Scientist: The target is an SRPBCC domain-containing protein from Mycenaceae: MPVTRSVPKEGEWPTYFSTSVVINAPRQKVWDALVDFPAYAKWNPYLRESTLLDASKKPTLPGHEIVQGNYVALKAQMPPTLDDSVKPRGMTELVKHVDPQRQLAWGSHLPGWLFGAEHWNVLSDVPGGGTKFEIIAVFSGAGPYVMLRLMSLRQPFTEAIQGMAEGLKTRCEQSS

The starting minibinder is: HDDSEDGRSERERKARYARIIPVLSKEFFASLARLDRLERRAERNGDTSAATKKRISDTEKKIIKLFLILYDLAMKL

Predicted complex (target, then binder):
Amino acid sequence: MPVTRSVPKEGEWPTYFSTSVVINAPRQKVWDALVDFPAYAKWNPYLRESTLLDASKKPTLPGHEIVQGNYVALKAQMPPTLDDSVKPRGMTELVKHVDPQRQLAWGSHLPGWLFGAEHWNVLSDVPGGGTKFEIIAVFSGAGPYVMLRLMSLRQPFTEAIQGMAEGLKTRCEQSS
Amino acid sequence: HDDSEDGRSERERKARYARIIPVLSKEFFASLARLDRLERRAERNGDTSAATKKRISDTEKKIIKLFLILYDLAMKL
């Protein structure tokens, strides 16, 4: 039985980021775009590549529905000025929670003292037929101190998740 | 685990990484402690000299380098 996970609240982790947008599209359409990992490069300025992997870290077969315990191979780009001289950083993240059409979370599977991290994608209905899309990112351990304070990545990371949220909005609001 | 040639080579790399990680972790935390001491001493003494700023910056650079190495090794385990 998978452990039920809750969306992180501010104060539960040492470091908390949040951004949101209202997307003028049905929640199902937003979800379908969010889990369409091969298409991320077309709309996501933060996660330039994404690949869904099974529990053995092998690419999934077509039609595989994402579940907790899967992995995603990601290539993150932040900020653009860093990418002028360095390729996007690759990382493999553990899919920590899936509630279809409502929540998708992935995060670090490294030791928490080194780098604890979770990225939550949260969808909810809004009055009038749109969808609220929230990104909540939380961090713990020595790594976020290094990244955010010593490498000055707090603002670049804030911009990255804002860009992802706005990119998904644009993607979903375009006519087919 | 995988007993094929690729699986044996992968296990050997992971074992080597697992032995290196504790050594680098010790150095990483020692450098964090050193940075803390340098910053506290500088603040206590009102020291804004170029020499002290360089010691702090060099320690920060070492910490960043050790973190990135540790991150990459841990990701490959």

Colleague: All structures here are computed models, and the binding outcomes are predictions drawn from them, not measurements.

Scientist: What does p.Ser25Trp/p.Tyr71Phe do to the binder?

Colleague: Predicted binding is weaker. In the first helix, position 25 shifts from target Trp113 to Leu114. In the second, position 71 loses its hydroxyl and leaves target Leu110 and Phe115 for Arg89. Binder Phe67 and Leu70 also lose target Leu114. Either substitution could be responsible.

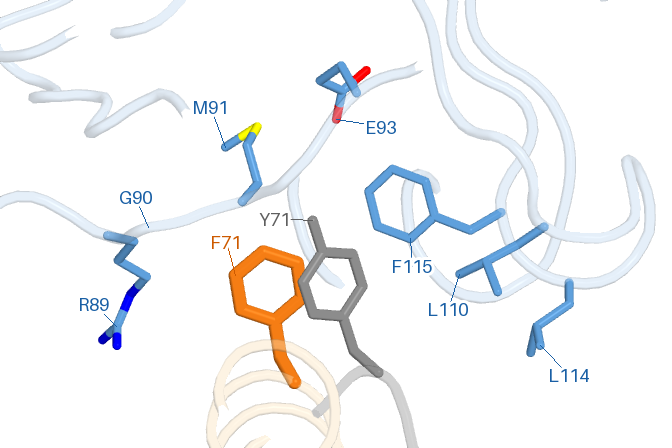
The p.Tyr71Phe site, with the old side chain gray, the new one orange, and target residues including Arg89, Leu110 and Phe115 blue. Only one of the repeated predictions is pictured each time, with dashes for its possible hydrogen bonds; the text counts only contacts that most of the models share.

Scientist: What about p.Leu70Gln/p.Leu77Thr?

Colleague: That mutant is predicted to bind far worse. Leu70 rests against target Leu114, while Leu77, in a loop, only grazes target Lys57. Losing a hydrophobic contact may matter, but the mutant cannot be placed reliably, so its contacts are unknown.

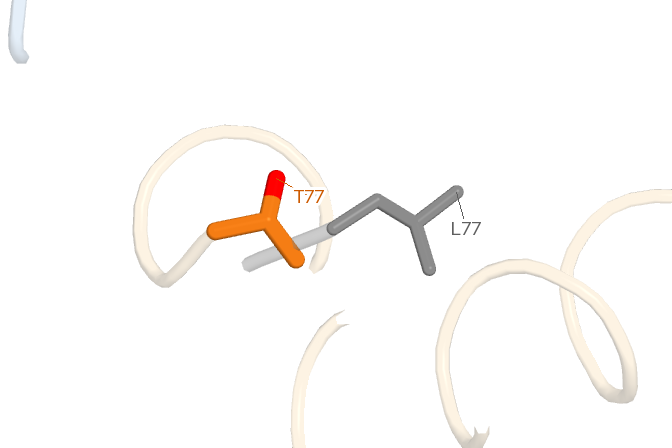
The p.Leu77Thr site, with no target residue near enough to draw.

Scientist: And p.Met75Gln, in the second helix?

Colleague: It is expected to help. Methionine lies against target Met91, Thr92 and Leu110. Glutamine still touches Met91 and Leu110 and hydrogen-bonds to the Thr92 backbone, so its amide plausibly satisfies an exposed polar group on that strand. This mutant becomes the parent sequence.

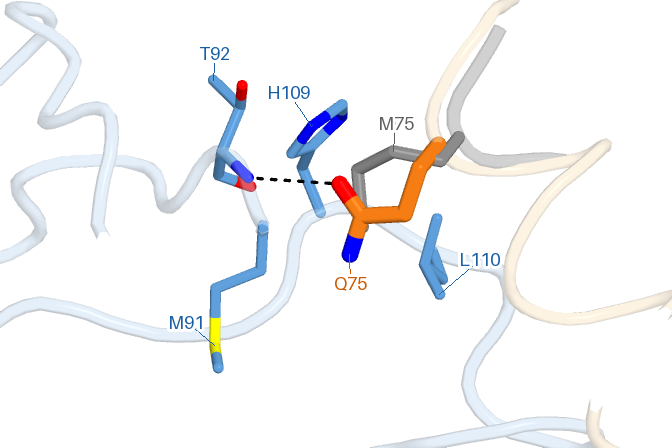
The p.Met75Gln substitution beside target Met91, Thr92 and Leu110.

Scientist: How does p.Phe67Gln fare, in the same helix?

Colleague: The predicted effect is strongly negative. The phenylalanine ring reaches target Leu114, Phe115, Gly143, Val146 and Met151, bridging a loop and a helix. Glutamine keeps only Gly143 and Val146, and is probably too small and polar for this hydrophobic hollow.

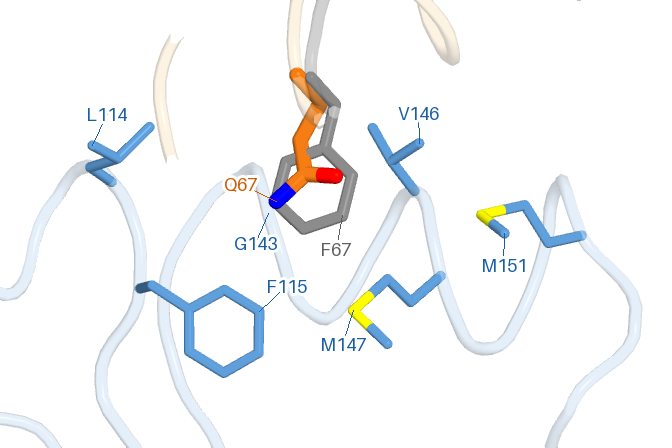
The p.Phe67Gln substitution among target Leu114, Phe115, Gly143, Val146 and Met151.

Scientist: What happens with p.Lys61Gln/p.Gln75Met?

Colleague: It is predicted to bind worse. Position 61 has no lasting target contact either way. Restoring methionine removes the hydrogen bond to target Thr92, and binder Leu35, Ile63 and Phe67 lose some packing on the target helix. The reversal is a likely cause, though it is not isolated here.

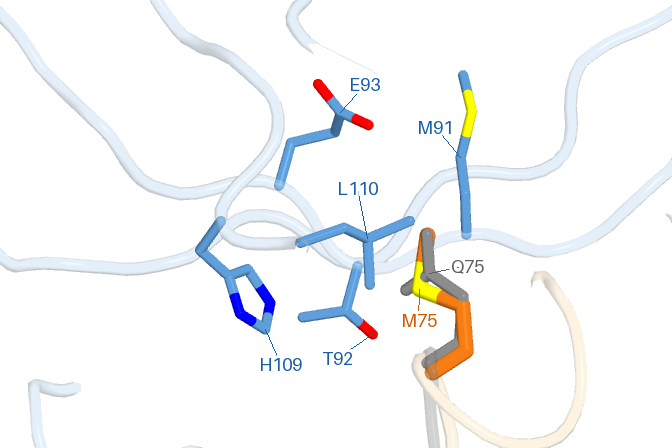
The p.Gln75Met substitution near target Met91, Thr92 and Leu110.

Scientist: What does p.Ser25Arg do?

Colleague: Predicted binding is stronger. Arginine touches target Trp113, as serine does, and binder Ile21 and Leu70 now meet that ring too. A long, positively charged side chain can lie favorably along an aromatic face, which may explain the gain. Arg25 joins Gln75 in the parent sequence.

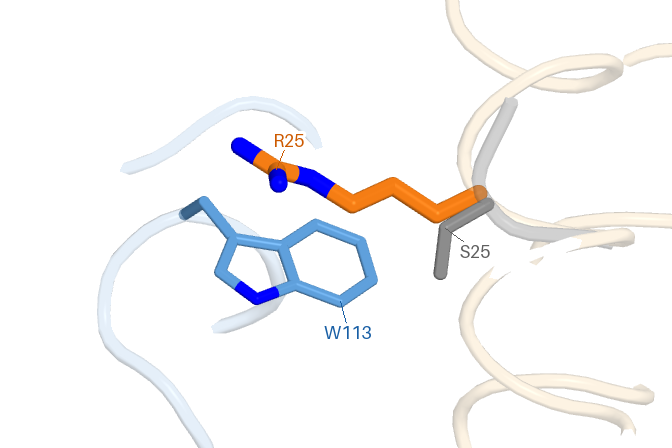
The p.Ser25Arg substitution beside target Trp113.

Scientist: How about p.Leu35Ile/p.Leu70Glu?

Colleague: The pair is expected to hurt badly. In the first helix, Leu35 leans on target Leu150, whereas isoleucine only brushes Tyr145. Glu70 stays against target Trp113 and Leu114, where burying a charge is probably costly. Binder Ile21 also loses Trp113. The two effects cannot be separated.

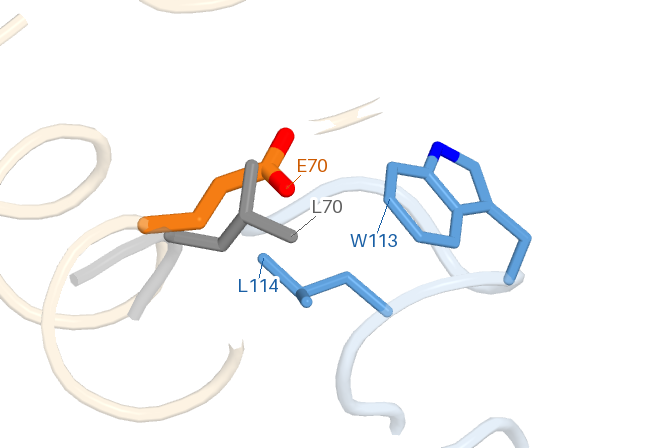
The p.Leu70Glu substitution with target Trp113 and Leu114.

Scientist: And p.Phe67Arg/p.Leu68Phe?

Colleague: That is predicted to be highly deleterious. Arg67 retains only target Phe115 and Val146 from the ring's contacts and brings a positive charge near target Arg89. Phe68 settles against target Arg89 and Met151, which leucine hardly reaches, but this apparently cannot offset the lost packing and likely repulsion.

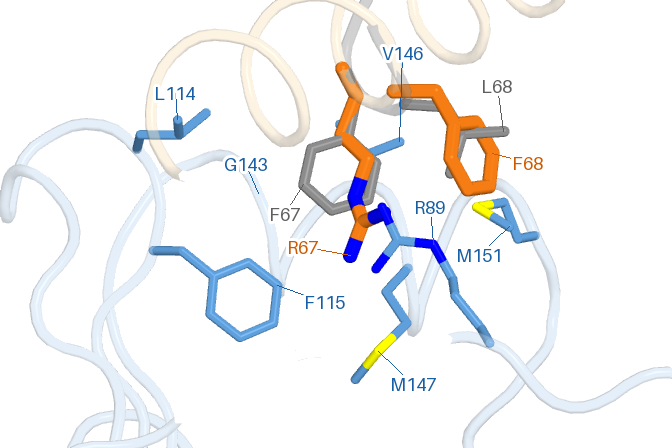
The p.Phe67Arg/p.Leu68Phe pair near target Arg89, Phe115, Val146 and Met151.

Scientist: What comes of p.Arg25Met/p.Leu35Ser?

Colleague: Predicted binding is much weaker. Methionine still touches target Trp113 but lacks arginine's charge, and binder Ile21 loses that ring. The short, polar Ser35 gives up target Leu150 and finds no steady partner. Either change, or both, could explain the drop.

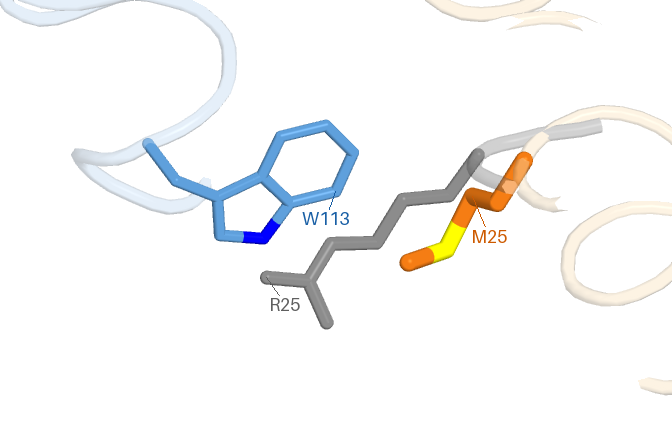
The p.Arg25Met substitution next to target Trp113.

Scientist: What about p.Ile63Ala/p.Gln75Met?

Colleague: Together they are predicted to be neutral, so the parent sequence stays. In the second helix, Ile63 sits against target Val146 and Leu150, which alanine only skims. Met75 again loses the hydrogen bond to target Thr92. Binder Ile64 gains target Val146, but the contacts do not clearly explain why these losses are tolerated.

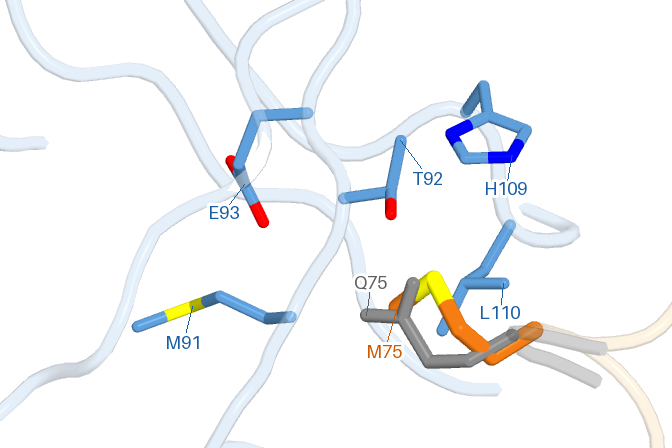
The p.Gln75Met site with target Met91, Thr92 and Leu110.

Scientist: How does the charge reversal p.Glu60Lys turn out?

Colleague: Predicted binding is about the same, and it is not kept. Both side chains reach from the second helix to target Leu150, presumably using their hydrocarbon stems, so the sign of the charge seems unimportant.

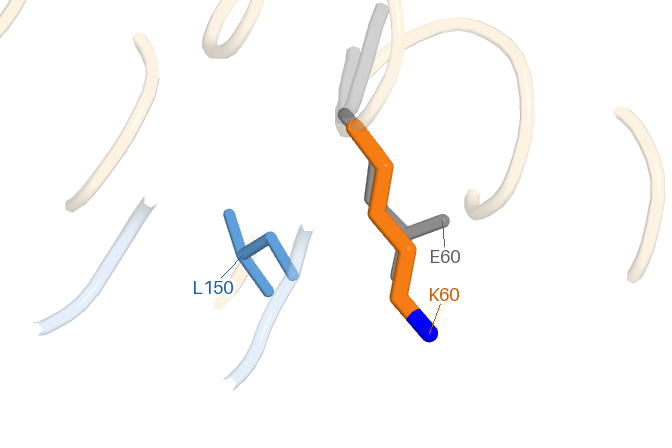
The p.Glu60Lys substitution beside target Leu150.

Scientist: And p.Gln75Glu?

Colleague: It is expected to make little difference. Glutamate has nearly the shape of glutamine and preserves both the packing on target Met91 and Leu110 and the hydrogen bond to the Thr92 backbone. Gln75 stays.

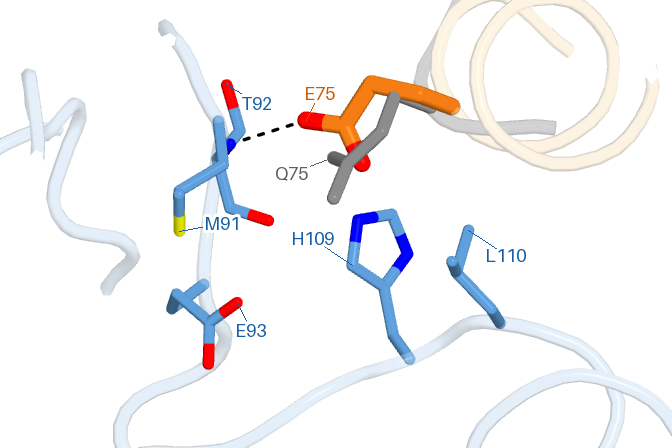
The p.Gln75Glu substitution near target Met91, Thr92 and Leu110.

Scientist: What does p.Ile64Val do, in the second helix?

Colleague: The predicted effect is neutral. The shorter valine keeps target Met151 but loses Leu150. Binder Leu68 gains target Met151 and binder Tyr71 gains target Arg89, which may compensate. The parent sequence retains isoleucine.

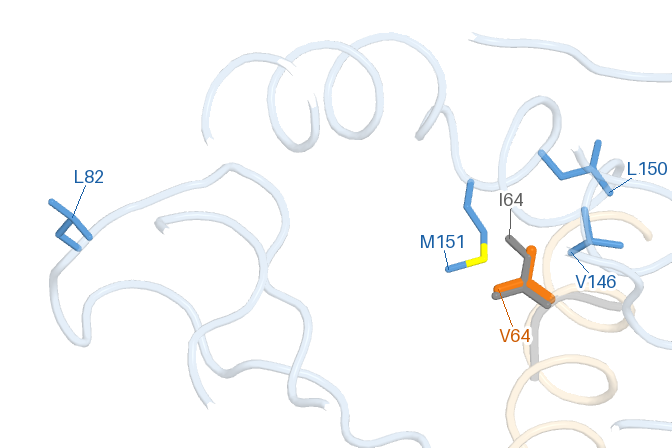
The p.Ile64Val substitution with target Val146, Leu150 and Met151.

Scientist: How about p.Ala18Lys/p.Phe28Trp, both in the first helix?

Colleague: This mutant is predicted to bind better. Phe28 touches target Ala142 and Val146, and the larger tryptophan adds Trp113, Leu114 and Gly143, although binder Leu32 loses target Tyr145. Position 18 makes no steady contact before or after. Bridging the target's loop and helix is a plausible explanation, but neither substitution appears alone, so credit is uncertain. Both enter the parent sequence.

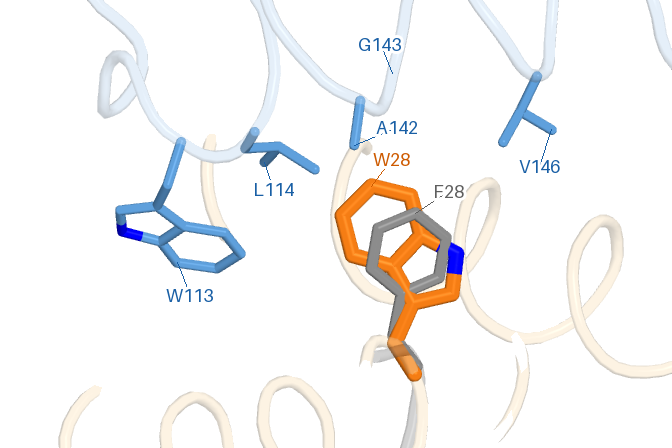
The p.Phe28Trp substitution among target Trp113, Leu114, Ala142, Gly143 and Val146.

Scientist: What happens with p.Leu35Phe?

Colleague: Predicted binding is essentially unchanged. Phenylalanine covers target Leu150 as leucine does, and binder Leu32 regains target Tyr145. Extra hydrophobic bulk seems tolerated without benefit, so Leu35 remains.

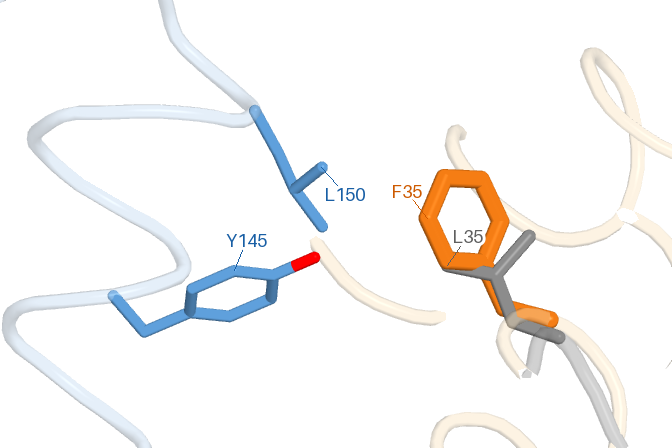
The p.Leu35Phe substitution near target Tyr145 and Leu150.

Scientist: And p.Arg25Trp?

Colleague: It is predicted to be strongly deleterious. Trp25 keeps target Trp113 and adds Ala142, but binder Trp28 loses target Trp113 and Leu114, and binder Ile21 also loses Trp113. Despite gains along the target helix, the bulky ring seems to crowd its neighbors off the loop.

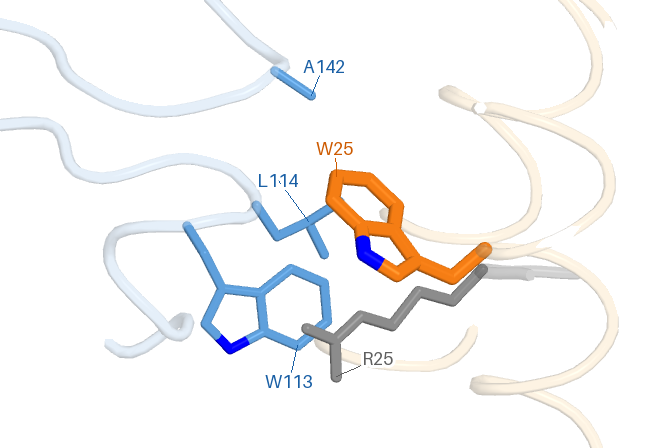
The p.Arg25Trp substitution with target Trp113, Leu114 and Ala142.

Scientist: Which design is best overall?

Colleague: The one carrying p.Ala18Lys/p.Ser25Arg/p.Phe28Trp/p.Met75Gln. It is predicted to bind far better than the starting design, and its interface is modeled with confidence.

Its sequence is: HDDSEDGRSERERKARYKRIIPVLRKEWFASLARLDRLERRAERNGDTSAATKKRISDTEKKIIKLFLILYDLAQKL

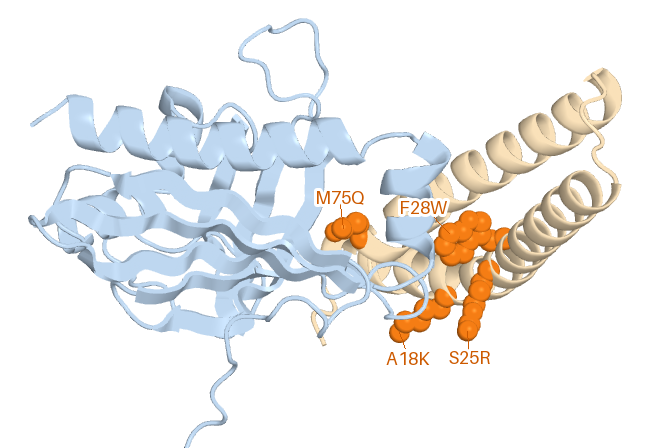
The whole final complex, with the target pale blue, the binder pale orange, and side chains that differ from the start as orange spheres.

Scientist: So what does this target want from a binder?

Colleague: The predictions favor aromatic rings at binder positions 28 and 67, spanning the target's Trp113 to Phe115 loop and the helix around Val146. Phe67 has direct support, while Trp28 is favored in company with Lys18. They also favor arginine at 25 against target Trp113, and glutamine or glutamate at 75 to reach the target's Thr92 backbone, although that hydrogen bond is dispensable in the Ala63 mutant.

Around this core, they favor keeping binder Leu70 and Tyr71 on the target loop, and leucine or phenylalanine at 35 on target Leu150, though the evidence against losing these contacts comes from paired substitutions. Binder positions 60, 63 and 64 appear more forgiving. The changes to avoid are a polar or charged residue at 67, tryptophan at 25, and probably polar side chains at 35 and 70.